# Reading a Nanobody Interface, One Change at a Time

The target here is a TraR/DksA family transcriptional regulator from *Kribbella*, possibly just one domain of it. The surface the binder covers is mostly helical, with a short loop alongside. It mixes oily patches with charges of both signs, so a good partner has to supply greasy contact and well-matched charge together.

The binder is a nanobody, which reaches its target mainly through three loops, CDR1, CDR2 and CDR3. Both the structures and the verdicts below were computed, not measured: each variant was judged from a modelled complex and how favorable its interface looked. Residues are numbered straight along each chain.

Target sequence: MTTDVGRTQHASEPEARQRLEHERNSRLTQLRAIEDGAPHTEDELQPAHTASIQRVLEEIDSAGQRLAHGSYGTCKRCRRAVPVERLEILPYVALCVACQERAI

Starting nanobody: QVQLQESGGGLVQPGGSLRLSCIASGRTFSIDVMGWFRQVPGKERTFVSGIGLSDGSTYYVNSVKGRFTISRDRAKNTVYLQMNSLKPEDTAVYYCAAYDPGTMADYWGQGTQVTVSS

The two are predicted to dock like this:
Amino acid sequence: MTTDVGRTQHASEPEARQRLEHERNSRLTQLRAIEDGAPHTEDELQPAHTASIQRVLEEIDSAGQRLAHGSYGTCKRCRRAVPVERLEILPYVALCVACQERAI
Amino acid sequence: QVQLQESGGGLVQPGGSLRLSCIASGRTFSIDVMGWFRQVPGKERTFVSGIGLSDGSTYYVNSVKGRFTISRDRAKNTVYLQMNSLKPEDTAVYYCAAYDPGTMADYWGQGTQVTVSS
């Protein structure tokens, strides 16, 4: 039973899972388009863009693990709830705004 | 490094409209989300609206749904917040925000004052 330790009470698990899957599919589509050569920015920018997309995919996978273990929606650093509005737009994020700012 | 510059704030009567703009510059290619927060003195910044730059999905806090519309102009690296049917409780400093997963950082503009009063 992982229901109480670190578990978020803001977004339902099915809704969060659906948002994470949507974000994942969107990023996989972006990577496939880059690999097929469709979008054309400067060559020096394409590796950084690809790396950023891959970073998001890693964060989505990590968020999925937190959802499975019942800690989704809890700030990884301060253990307070991440505001539901932040999770709606950044479903993969692990930190609240305050802790994210201190990590810089 | 990302810089955000807001514009469009001002004084307006209840029921009026304003359109906020936020121009992003610098290394903007990896920004994943842009949006708006607002802050009343003595209180924390609170989310207003956001737009996902990968798929164009839009998000709103319940108190502004139906009155505010977020949109983007990809060619100009600009996000807009159209604020209609403004109420005194919408009075705040509005901040543009962006999240860049490449740097794992939130970026903020300097804020623009919106005042709704008779």

In the starting model, CDR1 sets Phe29 against the target's Leu45, Ala48 and His49, and Val33 against its Ile89 and Leu90. Asp32 pairs with the target's Arg27 but sits near its Glu23, a like charge. In CDR3, Tyr99 lies on the target's Leu90, Tyr92 and Gln100, while Asp106 pairs with its Arg86. Each variant below changes the working design, meaning the best one so far.

## Alanine in place of Asp106

This change is in CDR3. Predicted outcome: a loss of affinity, so the working design stayed as it was. Asp106 had formed a salt bridge with the target's Arg86 and rested on Gln100. Alanine was not placed with confidence. It has no charge to offer Arg86, which probably explains the loss.

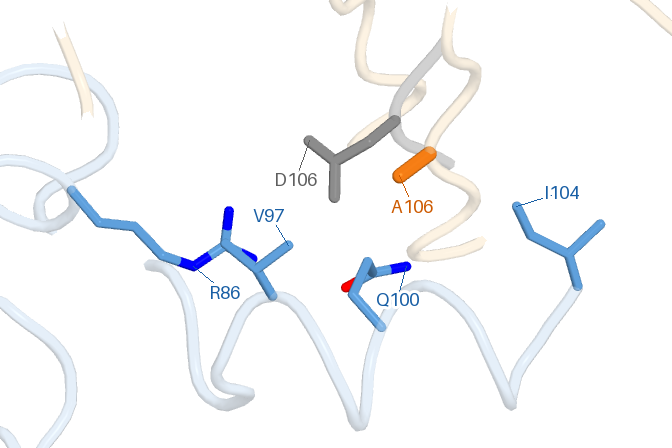
Alanine in place of the binder's Asp106, near the target's Arg86, Val97, Gln100 and Ile104; the old side chain is gray, the new one orange and the target's residues blue. Here and below, any dashes link polar atoms that lie close in one sampled model; the description keeps to bonds found in a majority of the models.

## Alanine in place of Gly50, lysine in place of Gly52

Both positions are in CDR2. As a variant of the working design, this pair was predicted to be a stronger binder of the target, and it became the new working design. Gly50 had only grazed Ile89, and Ala50 did the same. Gly52 had no steady contact, whereas Lys52 formed a salt bridge with the target's Glu23, hydrogen-bonded to the backbone of Ile89 and packed against that residue. The new charge pairing likely helped, though the two changes were not separated.

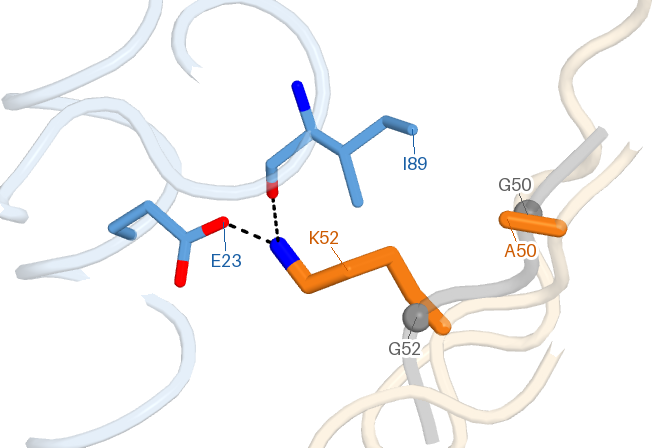
Lysine in place of Gly52 and alanine in place of Gly50, with the target's Glu23 and Ile89.

## Glutamate in place of Tyr99

Tyr99 is in CDR3. Were the binder to take on glutamate here, the modelled result would be a loss of binding; the change was not kept. The tyrosine had packed on the target's Leu90, Tyr92 and Val93. Glutamate had no reliable position in the model. A charged side chain is a poor substitute for an aromatic ring on such a largely oily patch, which may be the reason.

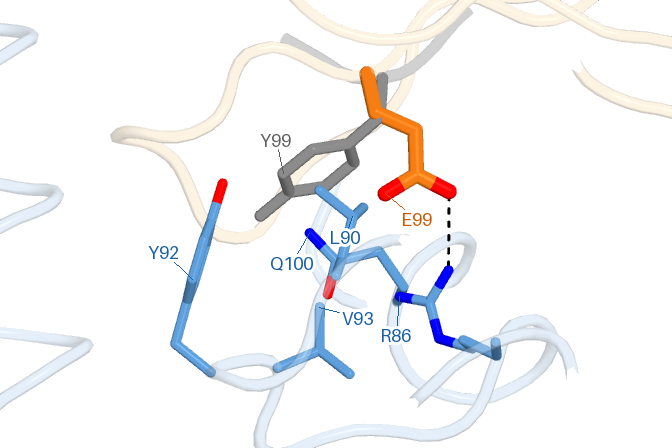
Glutamate in place of Tyr99, with the target's Arg86, Leu90, Tyr92, Val93 and Gln100.

## Glycine in place of Ser54, serine in place of Gly102

The first change is in CDR2, the second in CDR3. Predicted outcome: essentially no change in affinity, and the working design was left alone. Ser54 had made only light contact with the target's Ser26, Arg27 and Gln30, and Gly54 made none that lasted. Ser102 gained some packing on Ser52, where Gly102 had just brushed Ser52 and Arg55. Small contacts were traded for small contacts, which fits the flat result.

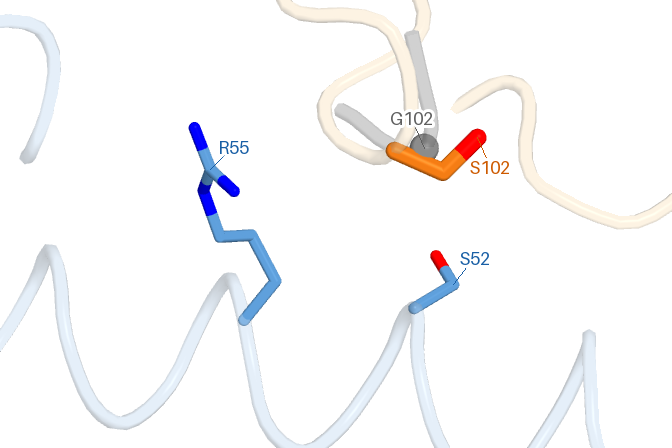
Serine in place of Gly102, beside the target's Ser52 and Arg55.

## Isoleucine in place of Val33, tryptophan in place of Ser54

These changes fall in CDR1 and CDR2. As a variant of the working design, the pair was predicted to be a weaker binder of the target, and it was dropped. Ile33 kept the valine's packing on Ile89 and Leu90, and Trp54 settled on Gln30. Elsewhere, Phe29 lost its packing on His49, Asp32 its hydrogen bond to Tyr92, and Tyr99 its packing on Val93. The bulk of tryptophan may have disturbed these neighbors, but the pair was never split.

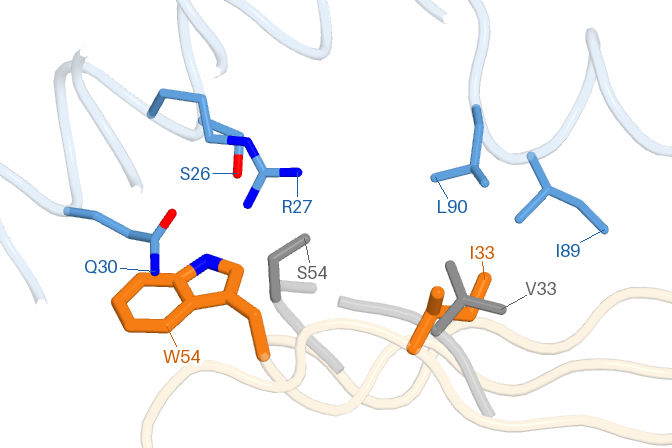
Isoleucine in place of Val33 and tryptophan in place of Ser54, with the target's Ser26, Arg27, Gln30, Ile89 and Leu90.

## Glycine in place of Pro101

Pro101 is in CDR3. Were the binder to take on glycine here, the expected result would be an improvement in binding, and the change was carried forward. On paper it gave something up: the proline had packed on the target's Val56, while Gly101 only skimmed Arg55, Val56 and Tyr92. Asp32 no longer sat close to the like-charged Glu23, which may have helped a little. Otherwise the contacts do not explain the gain.

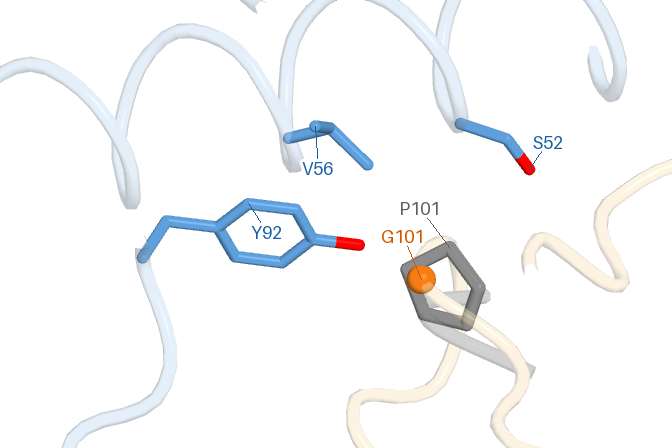
Glycine in place of Pro101, near the target's Ser52, Val56 and Tyr92.

## Leucine in place of Phe29, valine in place of Tyr99

One change is in CDR1, the other in CDR3. Predicted outcome: a large loss of affinity, so neither was kept. Phe29 had lain on Ala48 and His49; Leu29 touched Gln46 instead. Tyr99 had covered Leu90, Tyr92 and Val93; Val99 reached only Leu90. Met104 lost its backbone hydrogen bond to Gln100 and its packing on Glu59, and the binder's Arg45 lost a salt bridge with Glu101. Two aromatic rings gave way to smaller side chains, a likely cause, though the shares of each are unknown.

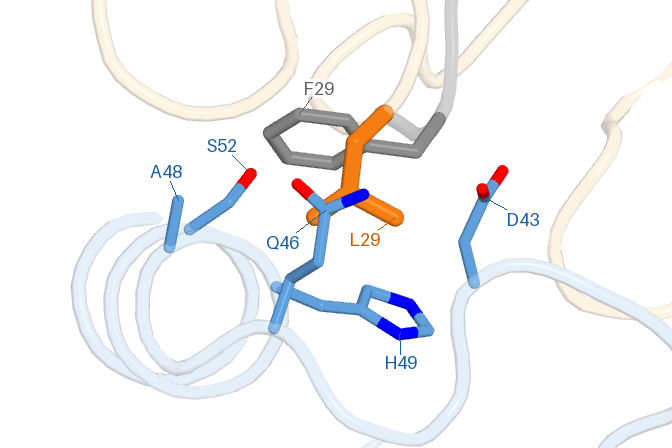
Leucine in place of Phe29, with the target's Asp43, Gln46, Ala48, His49 and Ser52.

## Phenylalanine in place of Val33 and of Tyr99

These positions, in CDR1 and CDR3, both meet the target's Leu90. As a variant of the working design, the double change was predicted to be a stronger binder of the target, and it was adopted. Phe33 packed on Ile89 and Leu90 as the valine had. Phe99 held on to Leu90, Tyr92 and Val93 and added Gln100, while Asp32 also came to rest on Leu90. Larger or more oily aromatic side chains plausibly suit this patch, but the credit cannot be divided.

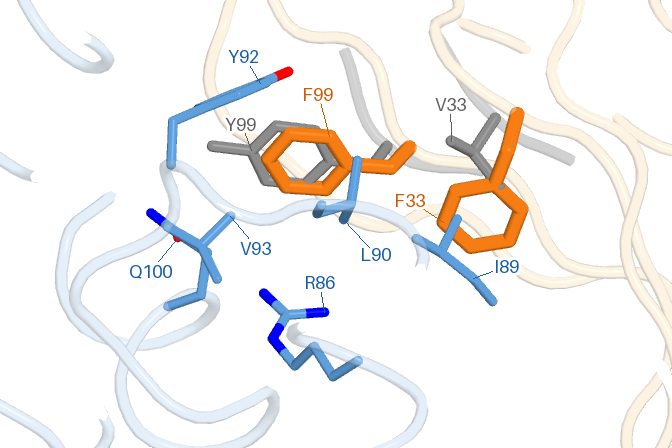
Phenylalanine in place of Tyr99 and of Val33, with the target's Arg86, Ile89, Leu90, Tyr92, Val93 and Gln100.

## Tryptophan in place of Tyr59, leucine in place of Gly102

Tyr59 is in CDR2 and Gly102 in CDR3. Were the binder to take on this pair, the modelled result would be a large loss of binding; the working design stood. Trp59 still packed on Ile89. Leu102 packed on Ala51 and Ser52 and made a backbone hydrogen bond to Arg55, where glycine had made only glancing contact. Yet Asp32 lost its packing on Leu90, and Phe99 its packing on Gln100. The added bulk may have cost more than it brought.

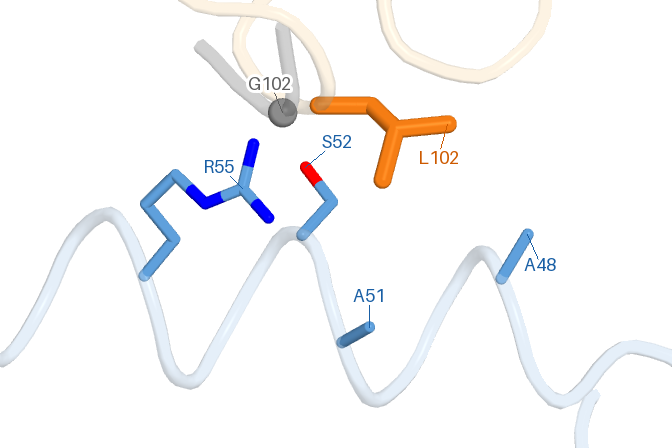
Leucine in place of Gly102, with the target's Ala48, Ala51, Ser52 and Arg55.

## Glycine in place of Ser30, arginine in place of Ala50

Ser30 is in CDR1 and Ala50 in CDR2. Predicted outcome: a large loss of affinity, and the pair was set aside. Ser30 had touched Ser52 lightly, and Ala50 had done the same to Ile89. Neither replacement could be placed reliably. A big, charged arginine beside oily Ile89 is the likelier problem, though the pair does not prove it.

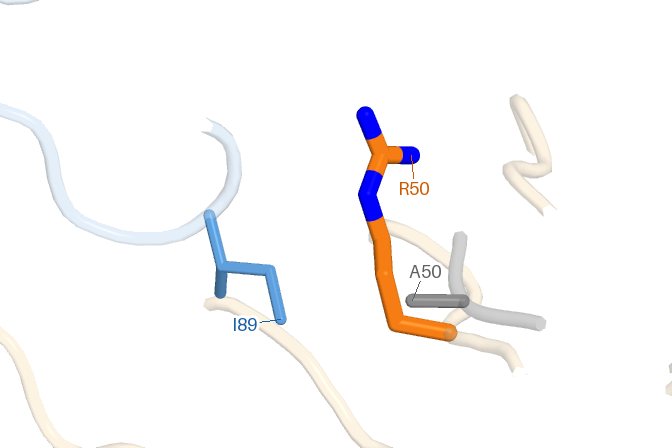
Arginine in place of Ala50, beside the target's Ile89.

## Arginine in place of Lys52

This CDR2 change swaps one positive side chain for another. As a variant of the working design, it was predicted to be a far weaker binder of the target, so Lys52 remained. Arg52 kept the salt bridge with Glu23 and hydrogen-bonded to the backbone of both Glu88 and Ile89. What went missing was the lysine's packing on Ile89. That may contribute, but the contacts do not account for so large a drop.

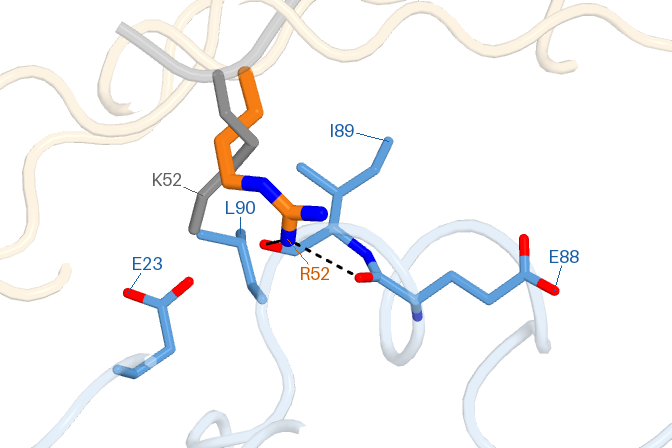
Arginine in place of Lys52, with the target's Glu23, Glu88, Ile89 and Leu90.

## Glycine in place of Met104, proline in place of Asp106

Both changes are in CDR3. Were the binder to take them on, the expected result would be a large loss of binding, and they were not kept. Met104 had packed on Glu59 and Tyr92, with a backbone hydrogen bond to Gln100; Gly104 kept only a backbone hydrogen bond, now to Arg86. Pro106 packed on Gln100 and Glu101 but lost the salt bridge with Arg86. Phe99 also left Tyr92, Val93 and Gln100 for Val97. Losing a large side chain and a charge together probably hurt.

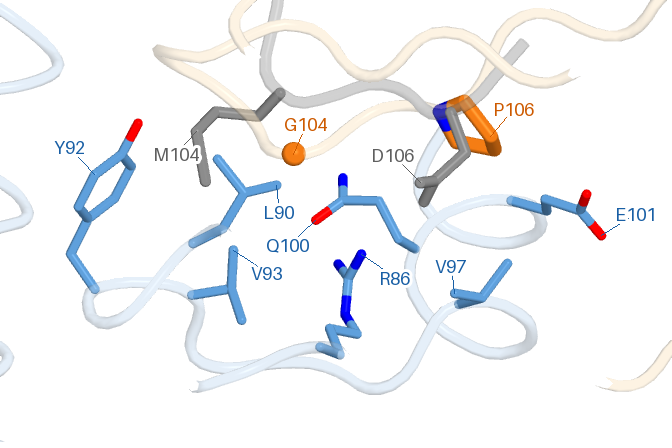
Glycine in place of Met104 and proline in place of Asp106, with the target's Arg86, Leu90, Tyr92, Val93, Val97, Gln100 and Glu101.

## Tryptophan in place of Asp32, glutamate in place of Asp55

Asp32 is in CDR1 and Asp55 in CDR2. Predicted outcome: a large loss of affinity, leaving the working design unchanged. Asp32 had paired with Arg27, hydrogen-bonded to Tyr92 and packed on Leu90, despite lying near Glu23. Asp55 had hydrogen-bonded to His22. Neither new side chain had a dependable position. Tryptophan cannot replace the charge facing Arg27, a probable factor, while the effect of Glu55 remains unclear.

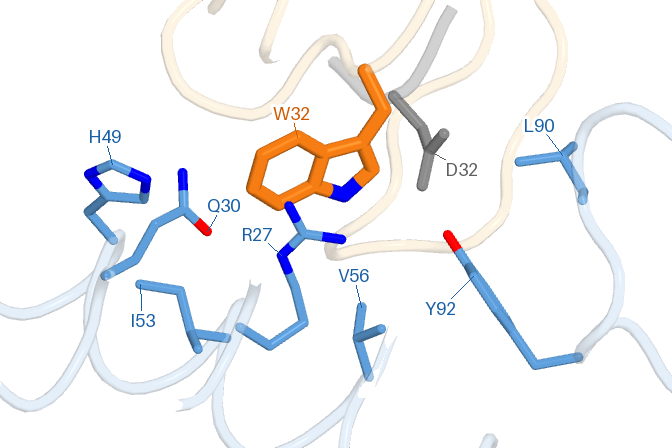
Tryptophan in place of Asp32, with the target's Arg27, Gln30, His49, Ile53, Val56, Leu90 and Tyr92.

## Tyrosine in place of Phe33, asparagine in place of Ser54

These changes are in CDR1 and CDR2. As a variant of the working design, the pair was predicted to be a stronger binder of the target, and it took over as the working design. Tyr33 packed on Ile89 and Leu90, just as Phe33 had. Asn54 formed a hydrogen bond to Ser26, where the serine had only brushed Ser26 and Gln30. That extra polar contact may have helped, though Tyr33 could share the credit.

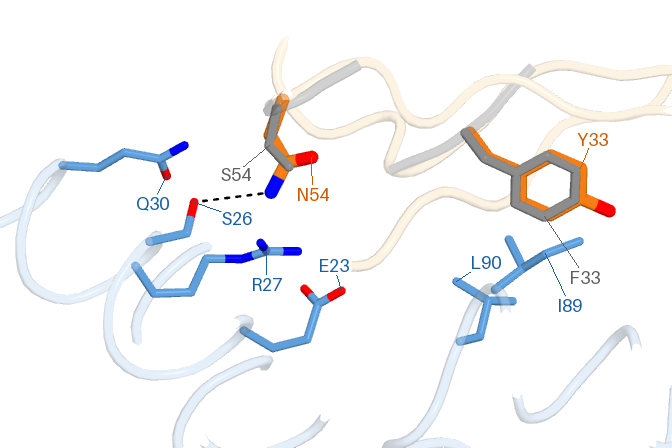
Tyrosine in place of Phe33 and asparagine in place of Ser54, with the target's Glu23, Ser26, Arg27, Gln30, Ile89 and Leu90.

## Tyr59 and Gly102 again: tryptophan and leucine

The same pair was now tried alongside Tyr33 and Asn54. Were the binder to take it on, the modelled result would be a loss of binding, and it was again left out. Trp59 packed on Glu88 and Ile89, and Leu102 once more reached Ala51, Ser52 and Arg55. Met104 gained packing on Val56, but Lys52 lost its packing on Ile89. That loss may matter; the new contacts evidently did not make up for it.

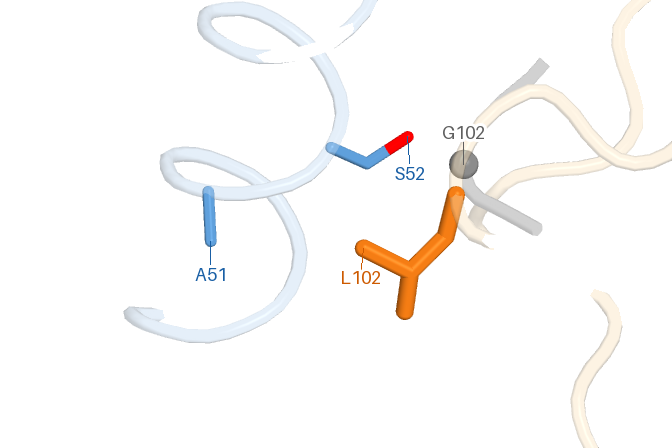
Leucine in place of Gly102 in the updated design, with the target's Ala51 and Ser52.

## Proline in place of Gly101

This change restores the starting residue in CDR3. Predicted outcome: essentially no change in affinity, so Gly101 stayed. Pro101 packed on Val56 again, but Met104 lost its packing on Tyr92 and Lys52 came close to the like-charged Arg27. These small effects may simply have cancelled.

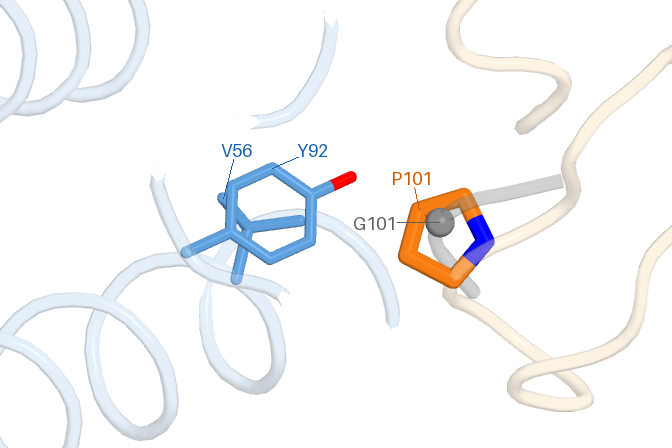
Proline in place of Gly101, near the target's Val56 and Tyr92.

## The best design

The overall best was the design that gained Tyr33 and Asn54. It also carries Ala50, Lys52, Phe99 and Gly101, and its predicted improvement over the start is large.

Best design: QVQLQESGGGLVQPGGSLRLSCIASGRTFSIDYMGWFRQVPGKERTFVSAIKLNDGSTYYVNSVKGRFTISRDRAKNTVYLQMNSLKPEDTAVYYCAAFDGGTMADYWGQGTQVTVSS

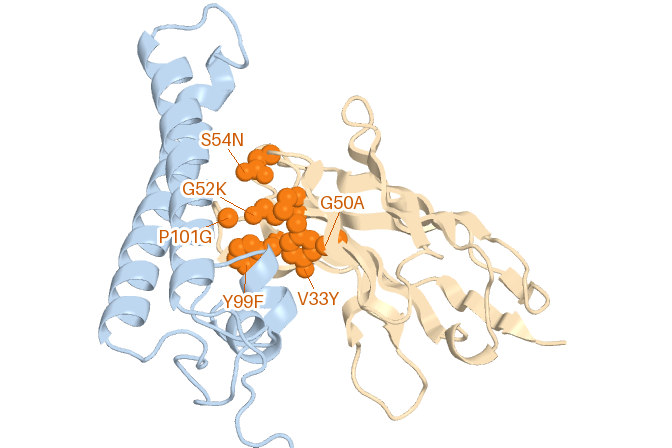
The whole complex of the best design, target pale blue and binder pale orange, with the side chains that differ from the start as orange spheres.

## What this target wants from a binder

The predictions favor aromatic side chains at positions 33 and 99, over the target's Ile89, Leu90, Tyr92 and Val93. At 99, glutamate lost on its own and valine lost in a pair; at 33, phenylalanine and then tyrosine arrived in pairs that gained. Phe29 also seems worth keeping, though its only replacement came with another change.

Charge needs to be matched locally. The predictions favor a negative Asp106 facing Arg86, and Asp32 facing Arg27, though Asp32 was tested only in a pair. They favor lysine at 52, near Glu23 and Ile89; even arginine, with the same charge, fell far behind.

Size matters too. Position 50 appears to want something small, and 54 something small and polar, with asparagine the best seen. Met104 looks useful for its packing and backbone hydrogen bond. Tryptophan at 59 with leucine at 102 is best avoided as a pair, since it lost in both settings. At 101, glycine helped earlier, but proline later did equally well, so either seems acceptable in the best design.